The target is a tetratricopeptide repeat protein from Bacteroidota.

Target sequence: MTKLNLNPGDDQVLNNYAYFLSLEKRDLEKAREMAEKVVKKHPKNATYLDTYAWVLFQMGSYEEAFKYMDEALKHENEPSGVMLEHYGDILFHLGKISEAVTWWKKAEGSAEASDKLTQKIKDGKYHE

Starting minibinder sequence: MSKLKFTIEELIEMLELIPEVREKGYDKSELLEMSKDELERAKEQGETNPFKIFKLLLDNLKQ

Predicted structure:
């Protein structure tokens, strides 16, 4: 069996491309395959786990998204505003609205958070 | 720490994966200059979200 040579820069590019596709809601199965491949190579990398969870979220796989975001948070001492907001979004779609608002509030003030964050906190609903 | 910033090289590598950009036939020198221009514009406007910057760059290149 031929071992695949992995370039760390290539994995970052694949991850960023998968995340871009998830934000655009385009080619989601391709995004899922790329993000899964990167997570399998780097199973404790919080950034890659977050991307995979978000691709799954955009595909409507909220329980799996929750699983991988939980794993991401285990490996990140200071989660980014993006991760915090994503976790809130996932919790909301799992029906855990009070928890979602709590986590959305943790992302407040972050330059990385979406421009919908304030609205999510204000009315307790997901917005995109 | 998570999705910090794209290097200029990462922007170009991502652009080269986009079918619409490949169809236009830009060479790397053109992609480099357009990427630098968009990054400078983003800095002047206070835009720090790398995916918003990438989207704007992509929209310009697809014309």
């Amino acid at each position: 069996m031929t071992k695949l040579n992995l370039n760390p820069g290539d994995d970052q590019v694949l991850n960023n491309y998968a995340y871009f596709l998830s934000l655009e809601k385009r080619d989601l199965e391709k995004a899922r395959e790329m993000a899964e491949k990167v997570v399998k190579k780097h199973p404790k990398n919080a950034t890659y786990l977050d991307t995979y969870a978000w691709v799954l979220f955009q595909m409507g796989s909220y329980e799996e998204a929750f699983k991988y975001m939980d794993e991401a948070l285990k490996h990140e001492n200071e989660p980014s505003g993006v991760m915090l907001e994503h976790y809130g979004d996932i919790l909301f779609h799992l029906g855990k609205i009070s928890e979602a608002v709590t986590w959305w509030k943790k992302a407040e003030g972050s330059a990385e958070a979406s421009d919908k964050l304030t609205q999510k906190i204000k009315d307790g609903k997901y917005h995109e | 720490m998570s999705k910090l910033k794209f290097t200029i090289e990462e922007l170009i590598e991502m652009l080269e994966l986009i079918p619409e950009v490949r169809e236009k036939g830009y060479d790397k020198s053109e992609l480099l200059e357009m990427s630098k221009d968009e990054l400078e514009r983003a800095k002047e406007q206070g835009e720090t979200n790398p995916f918003k910057i990438f989207k704007l760059l992509l929209d310009n290149l697809k014309q």

All structures and binding effects described here come from prediction rather than measurement.

## Mutant 1: Glu13→Phe/Ile18→Met

Glu13→Phe/Ile18→Met leaves computed binding about level with the parent sequence, the best design so far, which is therefore kept. In the binder's first helix, Glu13 rests on target Val13 near the like-charged target Asp10. Phenylalanine removes that charge and reaches target Leu4 as well as Val13. In the following loop, methionine lies against target Tyr17, as isoleucine does.

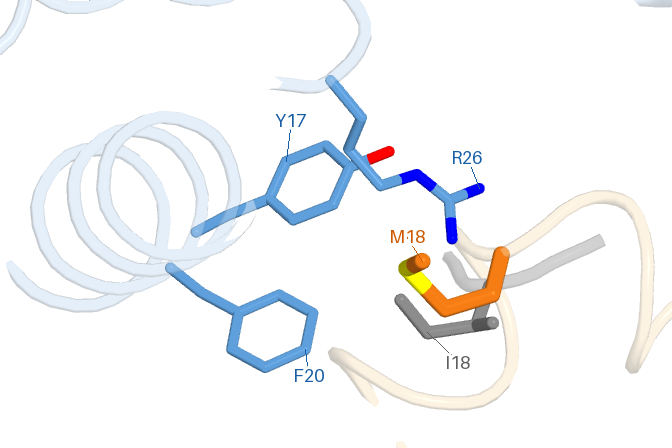
Ile18→Met is shown with target Tyr17, Phe20 and Arg26, with the old side chain gray, the new one orange and target residues blue. These views use one predicted model apiece and draw its polar contacts as dashes; the description keeps to bonds found in a majority of the models.

## Mutant 2: Pro19→Ile

Pro19→Ile is predicted to destabilize the complex severely. Binder Pro19, in helix 2, only grazes target Tyr17 and Arg26, yet the mutant has no reliable binding pose. Proline restricts the backbone, so its value may lie in shaping this part of the binder.

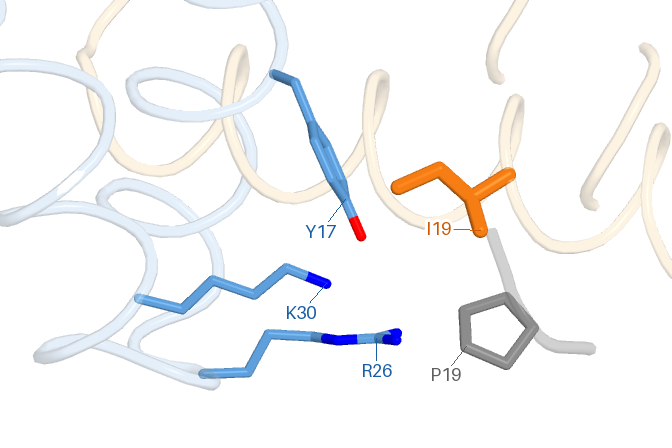
Pro19→Ile is laid onto the parent's pose beside target Tyr17, Arg26 and Lys30.

## Mutant 3: Phe51→Asn

With Phe51→Asn, computed binding drops sharply. From binder helix 4, Phe51 nestles against target Asn16, Tyr19, Phe20 and Leu23. A small polar amide is probably a poor substitute on this largely hydrophobic patch, and no dependable pose emerges.

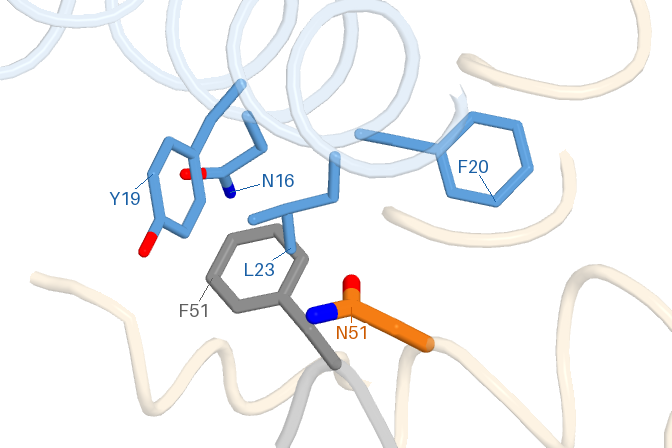
Phe51→Asn is shown with target Asn16, Tyr19, Phe20 and Leu23.

## Mutant 4: Pro19→Met

Pro19→Met brings a large predicted loss. The light touch on target Tyr17 and Arg26 gives way to an uncertain pose. A flexible side chain does no better than branched isoleucine, which supports a structural role for the proline.

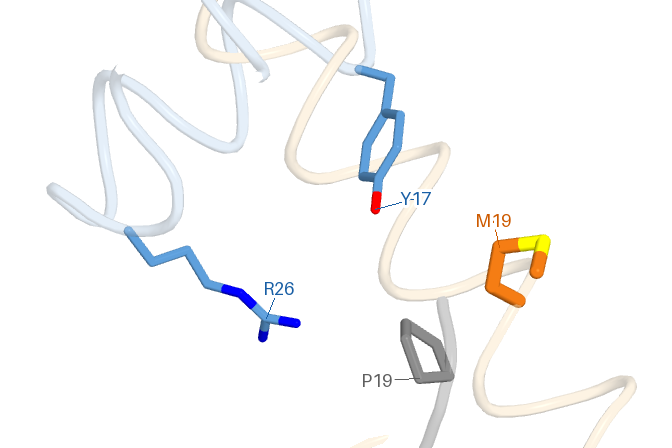
Pro19→Met is overlaid on the parent's pose near target Tyr17 and Arg26.

## Mutant 5: Glu13→Lys/Leu56→Glu

Glu13→Lys/Leu56→Glu is predicted to stabilize the complex, and it becomes the parent sequence. Binder Lys13 keeps the contact with target Val13 and replaces the like-charge pairing with a salt bridge to target Asp10. Position 56, in helix 4, has no lasting target contact before or after. The charge reversal is the likelier explanation, but neither mutation is tested alone.

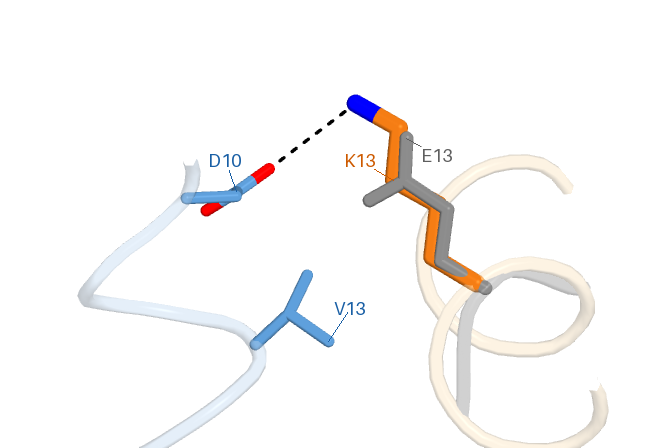
Glu13→Lys is shown with target Asp10 and Val13.

## Mutant 6: Phe51→Ile

Computed binding falls steeply with Phe51→Ile. Isoleucine still meets target Tyr19 and Leu23 but loses Asn16 and Phe20, and binder Lys55 stops packing against target Glu24. New contacts from binder Met14 to target Tyr17 and binder Leu17 to target Leu4 do not compensate. Hydrophobicity alone seems insufficient without the reach of a flat ring.

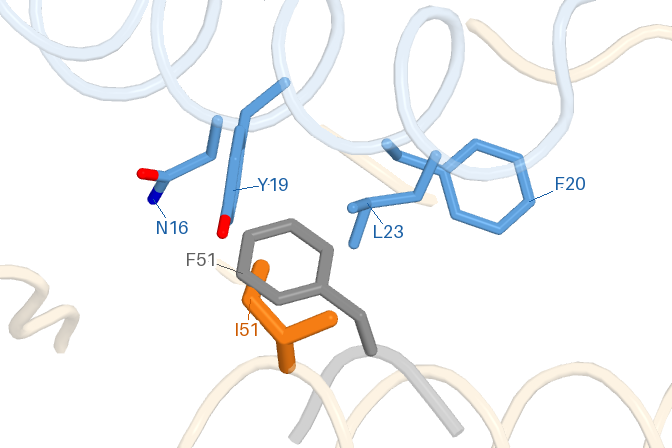
Phe51→Ile is drawn among target Asn16, Tyr19, Phe20 and Leu23.

## Mutant 7: Lys5→Tyr/Pro19→Gln

Lys5→Tyr/Pro19→Gln is predicted to destabilize the complex greatly. Binder Lys5, in the N-terminal loop, has no persistent target contact, Pro19 has only glancing ones, and the mutant cannot be placed with confidence. Losing proline could account for this, given the earlier replacements, though the tyrosine's effect is unknown.

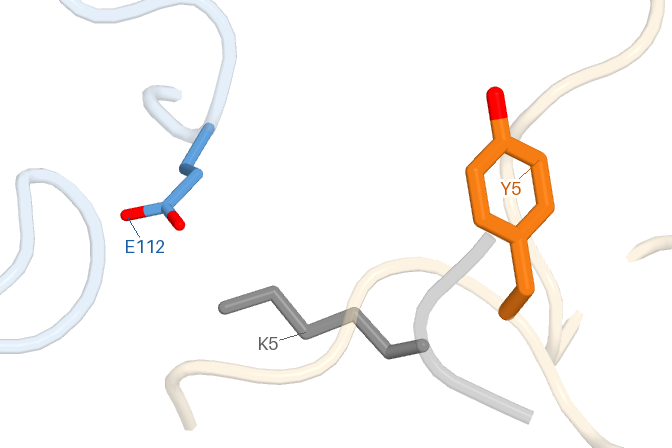
Lys5→Tyr is shown with target Glu112.

## Mutant 8: Glu10→Lys/Lys52→Ser

Glu10→Lys/Lys52→Ser gives a predicted loss. In binder helix 1, Lys10 keeps glutamate's contact with target Val13 and also packs against and hydrogen-bonds to target Gln12. In helix 4, Ser52 gives up lysine's faint contact with target Asp115. Binder Lys62 also comes near the like-charged target Arg26. The cost cannot be assigned to either mutation, but an added hydrogen bond does not guarantee improvement.

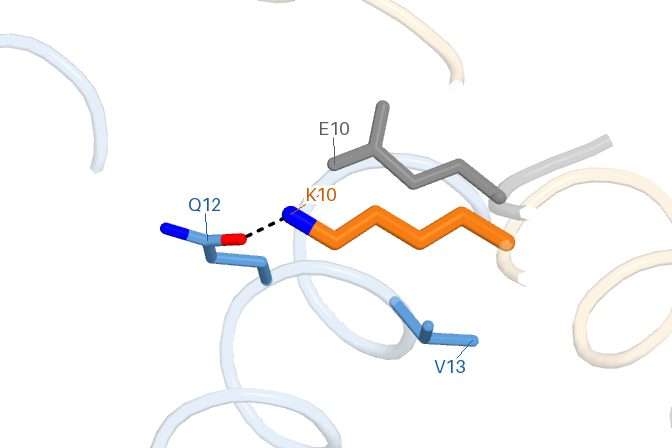
Glu10→Lys is shown with target Gln12 and Val13.

## Mutant 9: Leu17→Phe

Computed binding goes down with Leu17→Phe. Binder Leu17, in helix 1, leans on target Tyr17, while phenylalanine also reaches target Leu6, Val13 and Leu14. Binder Lys62 again approaches target Arg26. The bulkier ring may shift the binder unfavorably, although the contacts do not settle the cause.

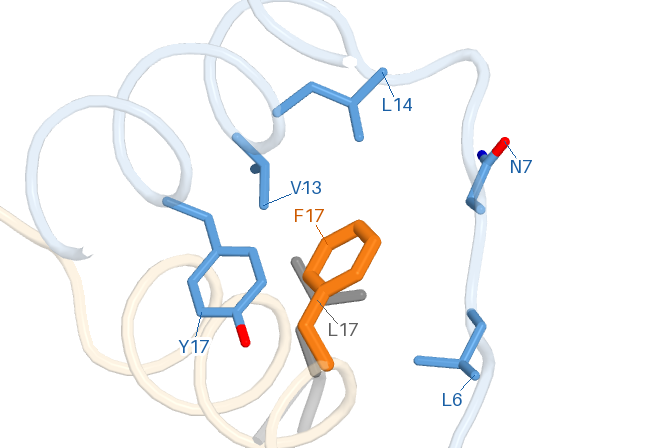
Leu17→Phe is shown with target Leu6, Asn7, Val13, Leu14 and Tyr17.

## Mutant 10: Phe51→Tyr

Phe51→Tyr makes essentially no difference to predicted binding, so the parent sequence stays. Tyrosine covers the same target residues as phenylalanine: Asn16, Tyr19, Phe20 and Leu23. The aromatic ring appears to be what matters, with the hydroxyl tolerated.

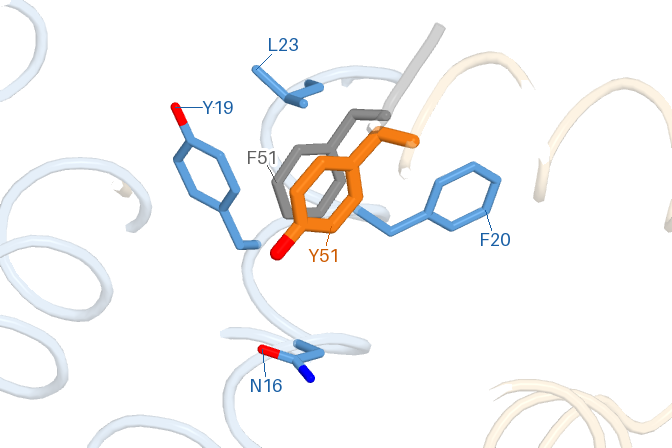
Phe51→Tyr is pictured with target Asn16, Tyr19, Phe20 and Leu23.

## Mutant 11: Pro19→Leu

A large predicted loss follows Pro19→Leu. Where proline brushes target Tyr17 and Arg26, leucine leaves the binder without a convincing pose. Another hydrophobic side chain thus seems unable to supply the backbone constraint of proline's ring.

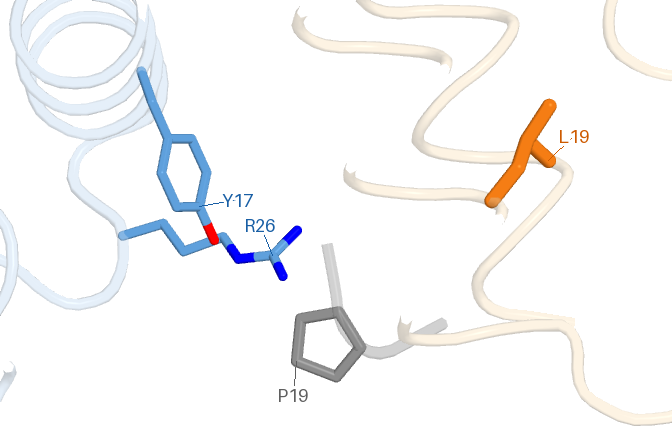
Pro19→Leu is placed on the parent's pose beside target Tyr17 and Arg26.

## Mutant 12: Leu17→Gly

Leu17→Gly sends computed binding far down, and the pose becomes unreliable. Glycine removes the side chain that meets target Tyr17 and may also loosen binder helix 1. Together with the phenylalanine result, this suggests that the site suits a medium-sized hydrophobic residue.

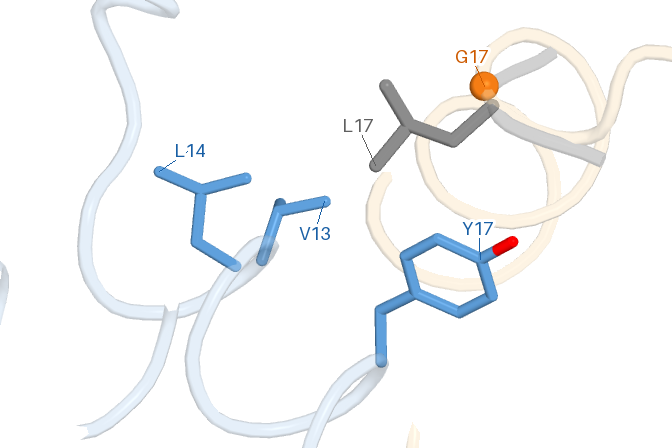
Leu17→Gly is laid onto the parent's pose near target Val13, Leu14 and Tyr17.

## Mutant 13: Leu4→Glu

Leu4→Glu yields a predicted gain and is carried forward as the parent sequence. Neither residue makes a steady target contact from this position in the binder's N-terminal loop. Nearby, however, binder Met1 gains packing against target Asn16 and a backbone hydrogen bond to target Tyr19, while binder Ser2 hydrogen-bonds to target Glu112. The benefit may be indirect, with a charged residue letting the loop settle differently.

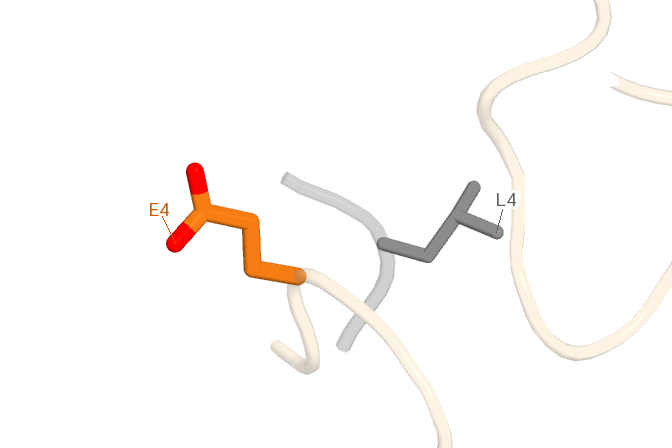
Leu4→Glu is shown with no target residue close enough to draw.

## Mutant 14: Phe6→Glu

Phe6→Glu is predicted to destabilize the complex strongly. Binder Phe6, in the same loop, lies against target Asn16, whereas glutamate finds no stable partner. Binder Met1 also loses its hold on target Asn16 and Tyr19, suggesting that the ring helps position the whole N-terminus.

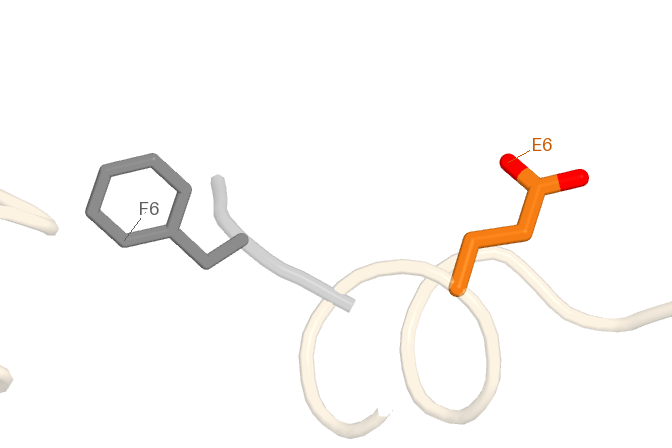
Phe6→Glu is shown with the old binder laid onto the new pose and no target residue near enough to draw.

## Mutant 15: Phe6→Ser

Phe6→Ser carries a heavy predicted loss. Serine fails to hold target Asn16, and the same Met1 contacts disappear. Because a neutral residue behaves like glutamate, the missing ring is a likelier cause than the added charge.

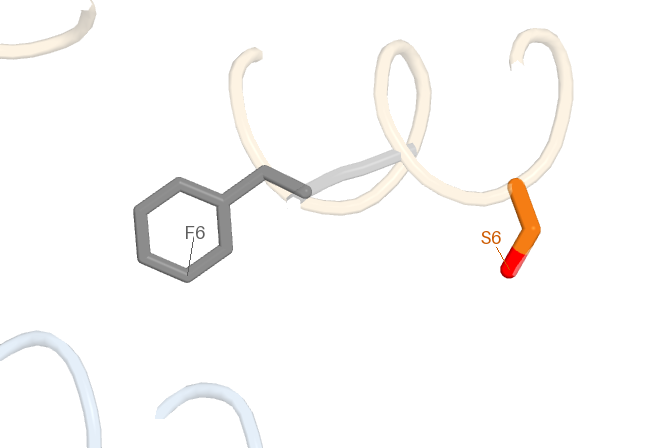
Phe6→Ser appears with the old binder overlaid on the new pose and no target residue within drawing range.

## Mutant 16: Phe51→Asp

With Phe51→Asp, computed binding plunges. Aspartate only skims target Tyr19 and Leu23 and loses Asn16 and Phe20. Binder Met1 loses its packing on target Asn16 and its backbone hydrogen bonds to target Tyr19 and Asp50. Helix 1 picks up contacts with target Asp10, Val13 and Tyr17, but these apparently cannot offset trading the ring for a small charged group.

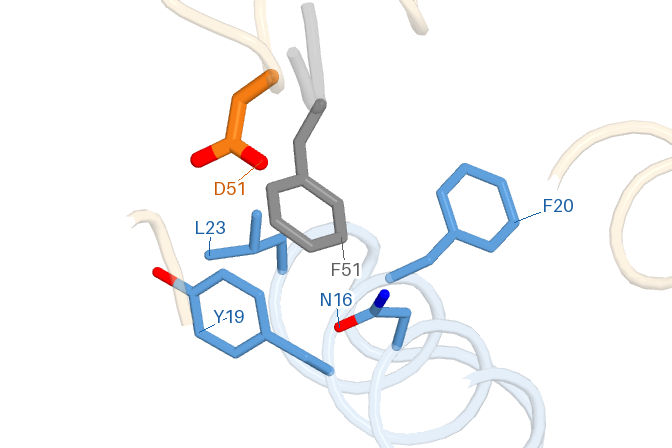
Phe51→Asp is shown beside target Asn16, Tyr19, Phe20 and Leu23.

## Mutant 17: Ile18→His

Ile18→His raises computed binding and becomes the parent sequence. In the loop after binder helix 1, histidine packs against target Tyr17 as isoleucine does, and adds a hydrogen bond to it. Binder Met14 and Phe54 also gain contact with that tyrosine, and the Lys13 salt bridge to target Asp10, which had lapsed, returns. Hydrogen bonds from binder Met1 and Ser2 to target Tyr19, Asp50 and Glu112 are lost, so the improved fit around Tyr17 probably outweighs them.

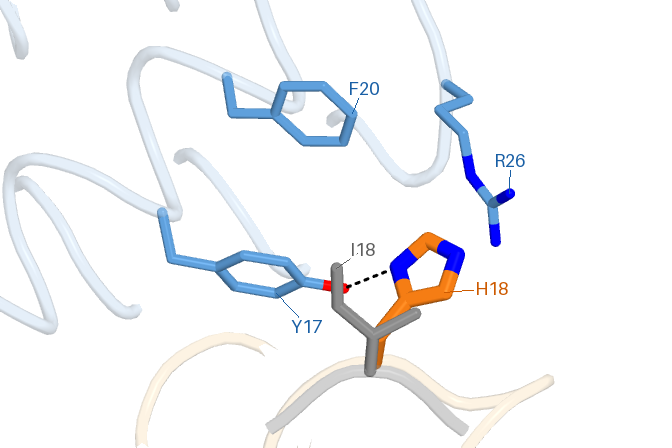
Ile18→His is shown with target Tyr17, Phe20 and Arg26.

## What the predictions favor

The best design carries Leu4→Glu/Glu13→Lys/Ile18→His/Leu56→Glu. It has a confidently modelled interface and a large predicted gain over the starting minibinder.

Final sequence: MSKEKFTIEELIKMLELHPEVREKGYDKSELLEMSKDELERAKEQGETNPFKIFKELLDNLKQ

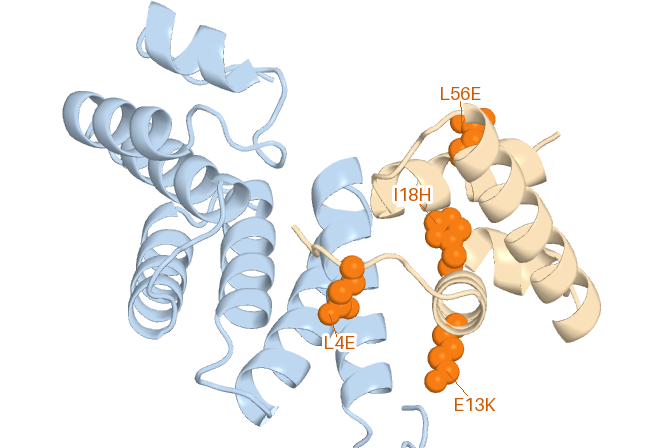
The final complex is shown with the target pale blue, the binder pale orange and the side chains that differ from the start as orange spheres.

The predictions favor an aromatic ring, phenylalanine or tyrosine, at binder position 51 to cover target Asn16, Tyr19, Phe20 and Leu23. They also favor Phe6 against target Asn16, medium-sized Leu17 against target Tyr17, and His18, which both packs on and hydrogen-bonds to that tyrosine. Binder Met14, Phe54 and Leu58 complete the modelled packing around target Asn16, Tyr17 and Phe20, though none is varied here.

Around this core, opposite charges pair up: binder Lys13 with target Asp10, binder Glu20 with target Arg26, and binder Lys55 with target Glu24. Away from direct contact, glutamate is preferred to leucine at binder position 4, and Pro19 is worth keeping, probably for backbone shape.

The changes to avoid, by these predictions, are replacing Pro19, removing the ring at position 6 or 51, and putting glycine or phenylalanine at position 17. Extra contacts alone are no assurance of better computed binding.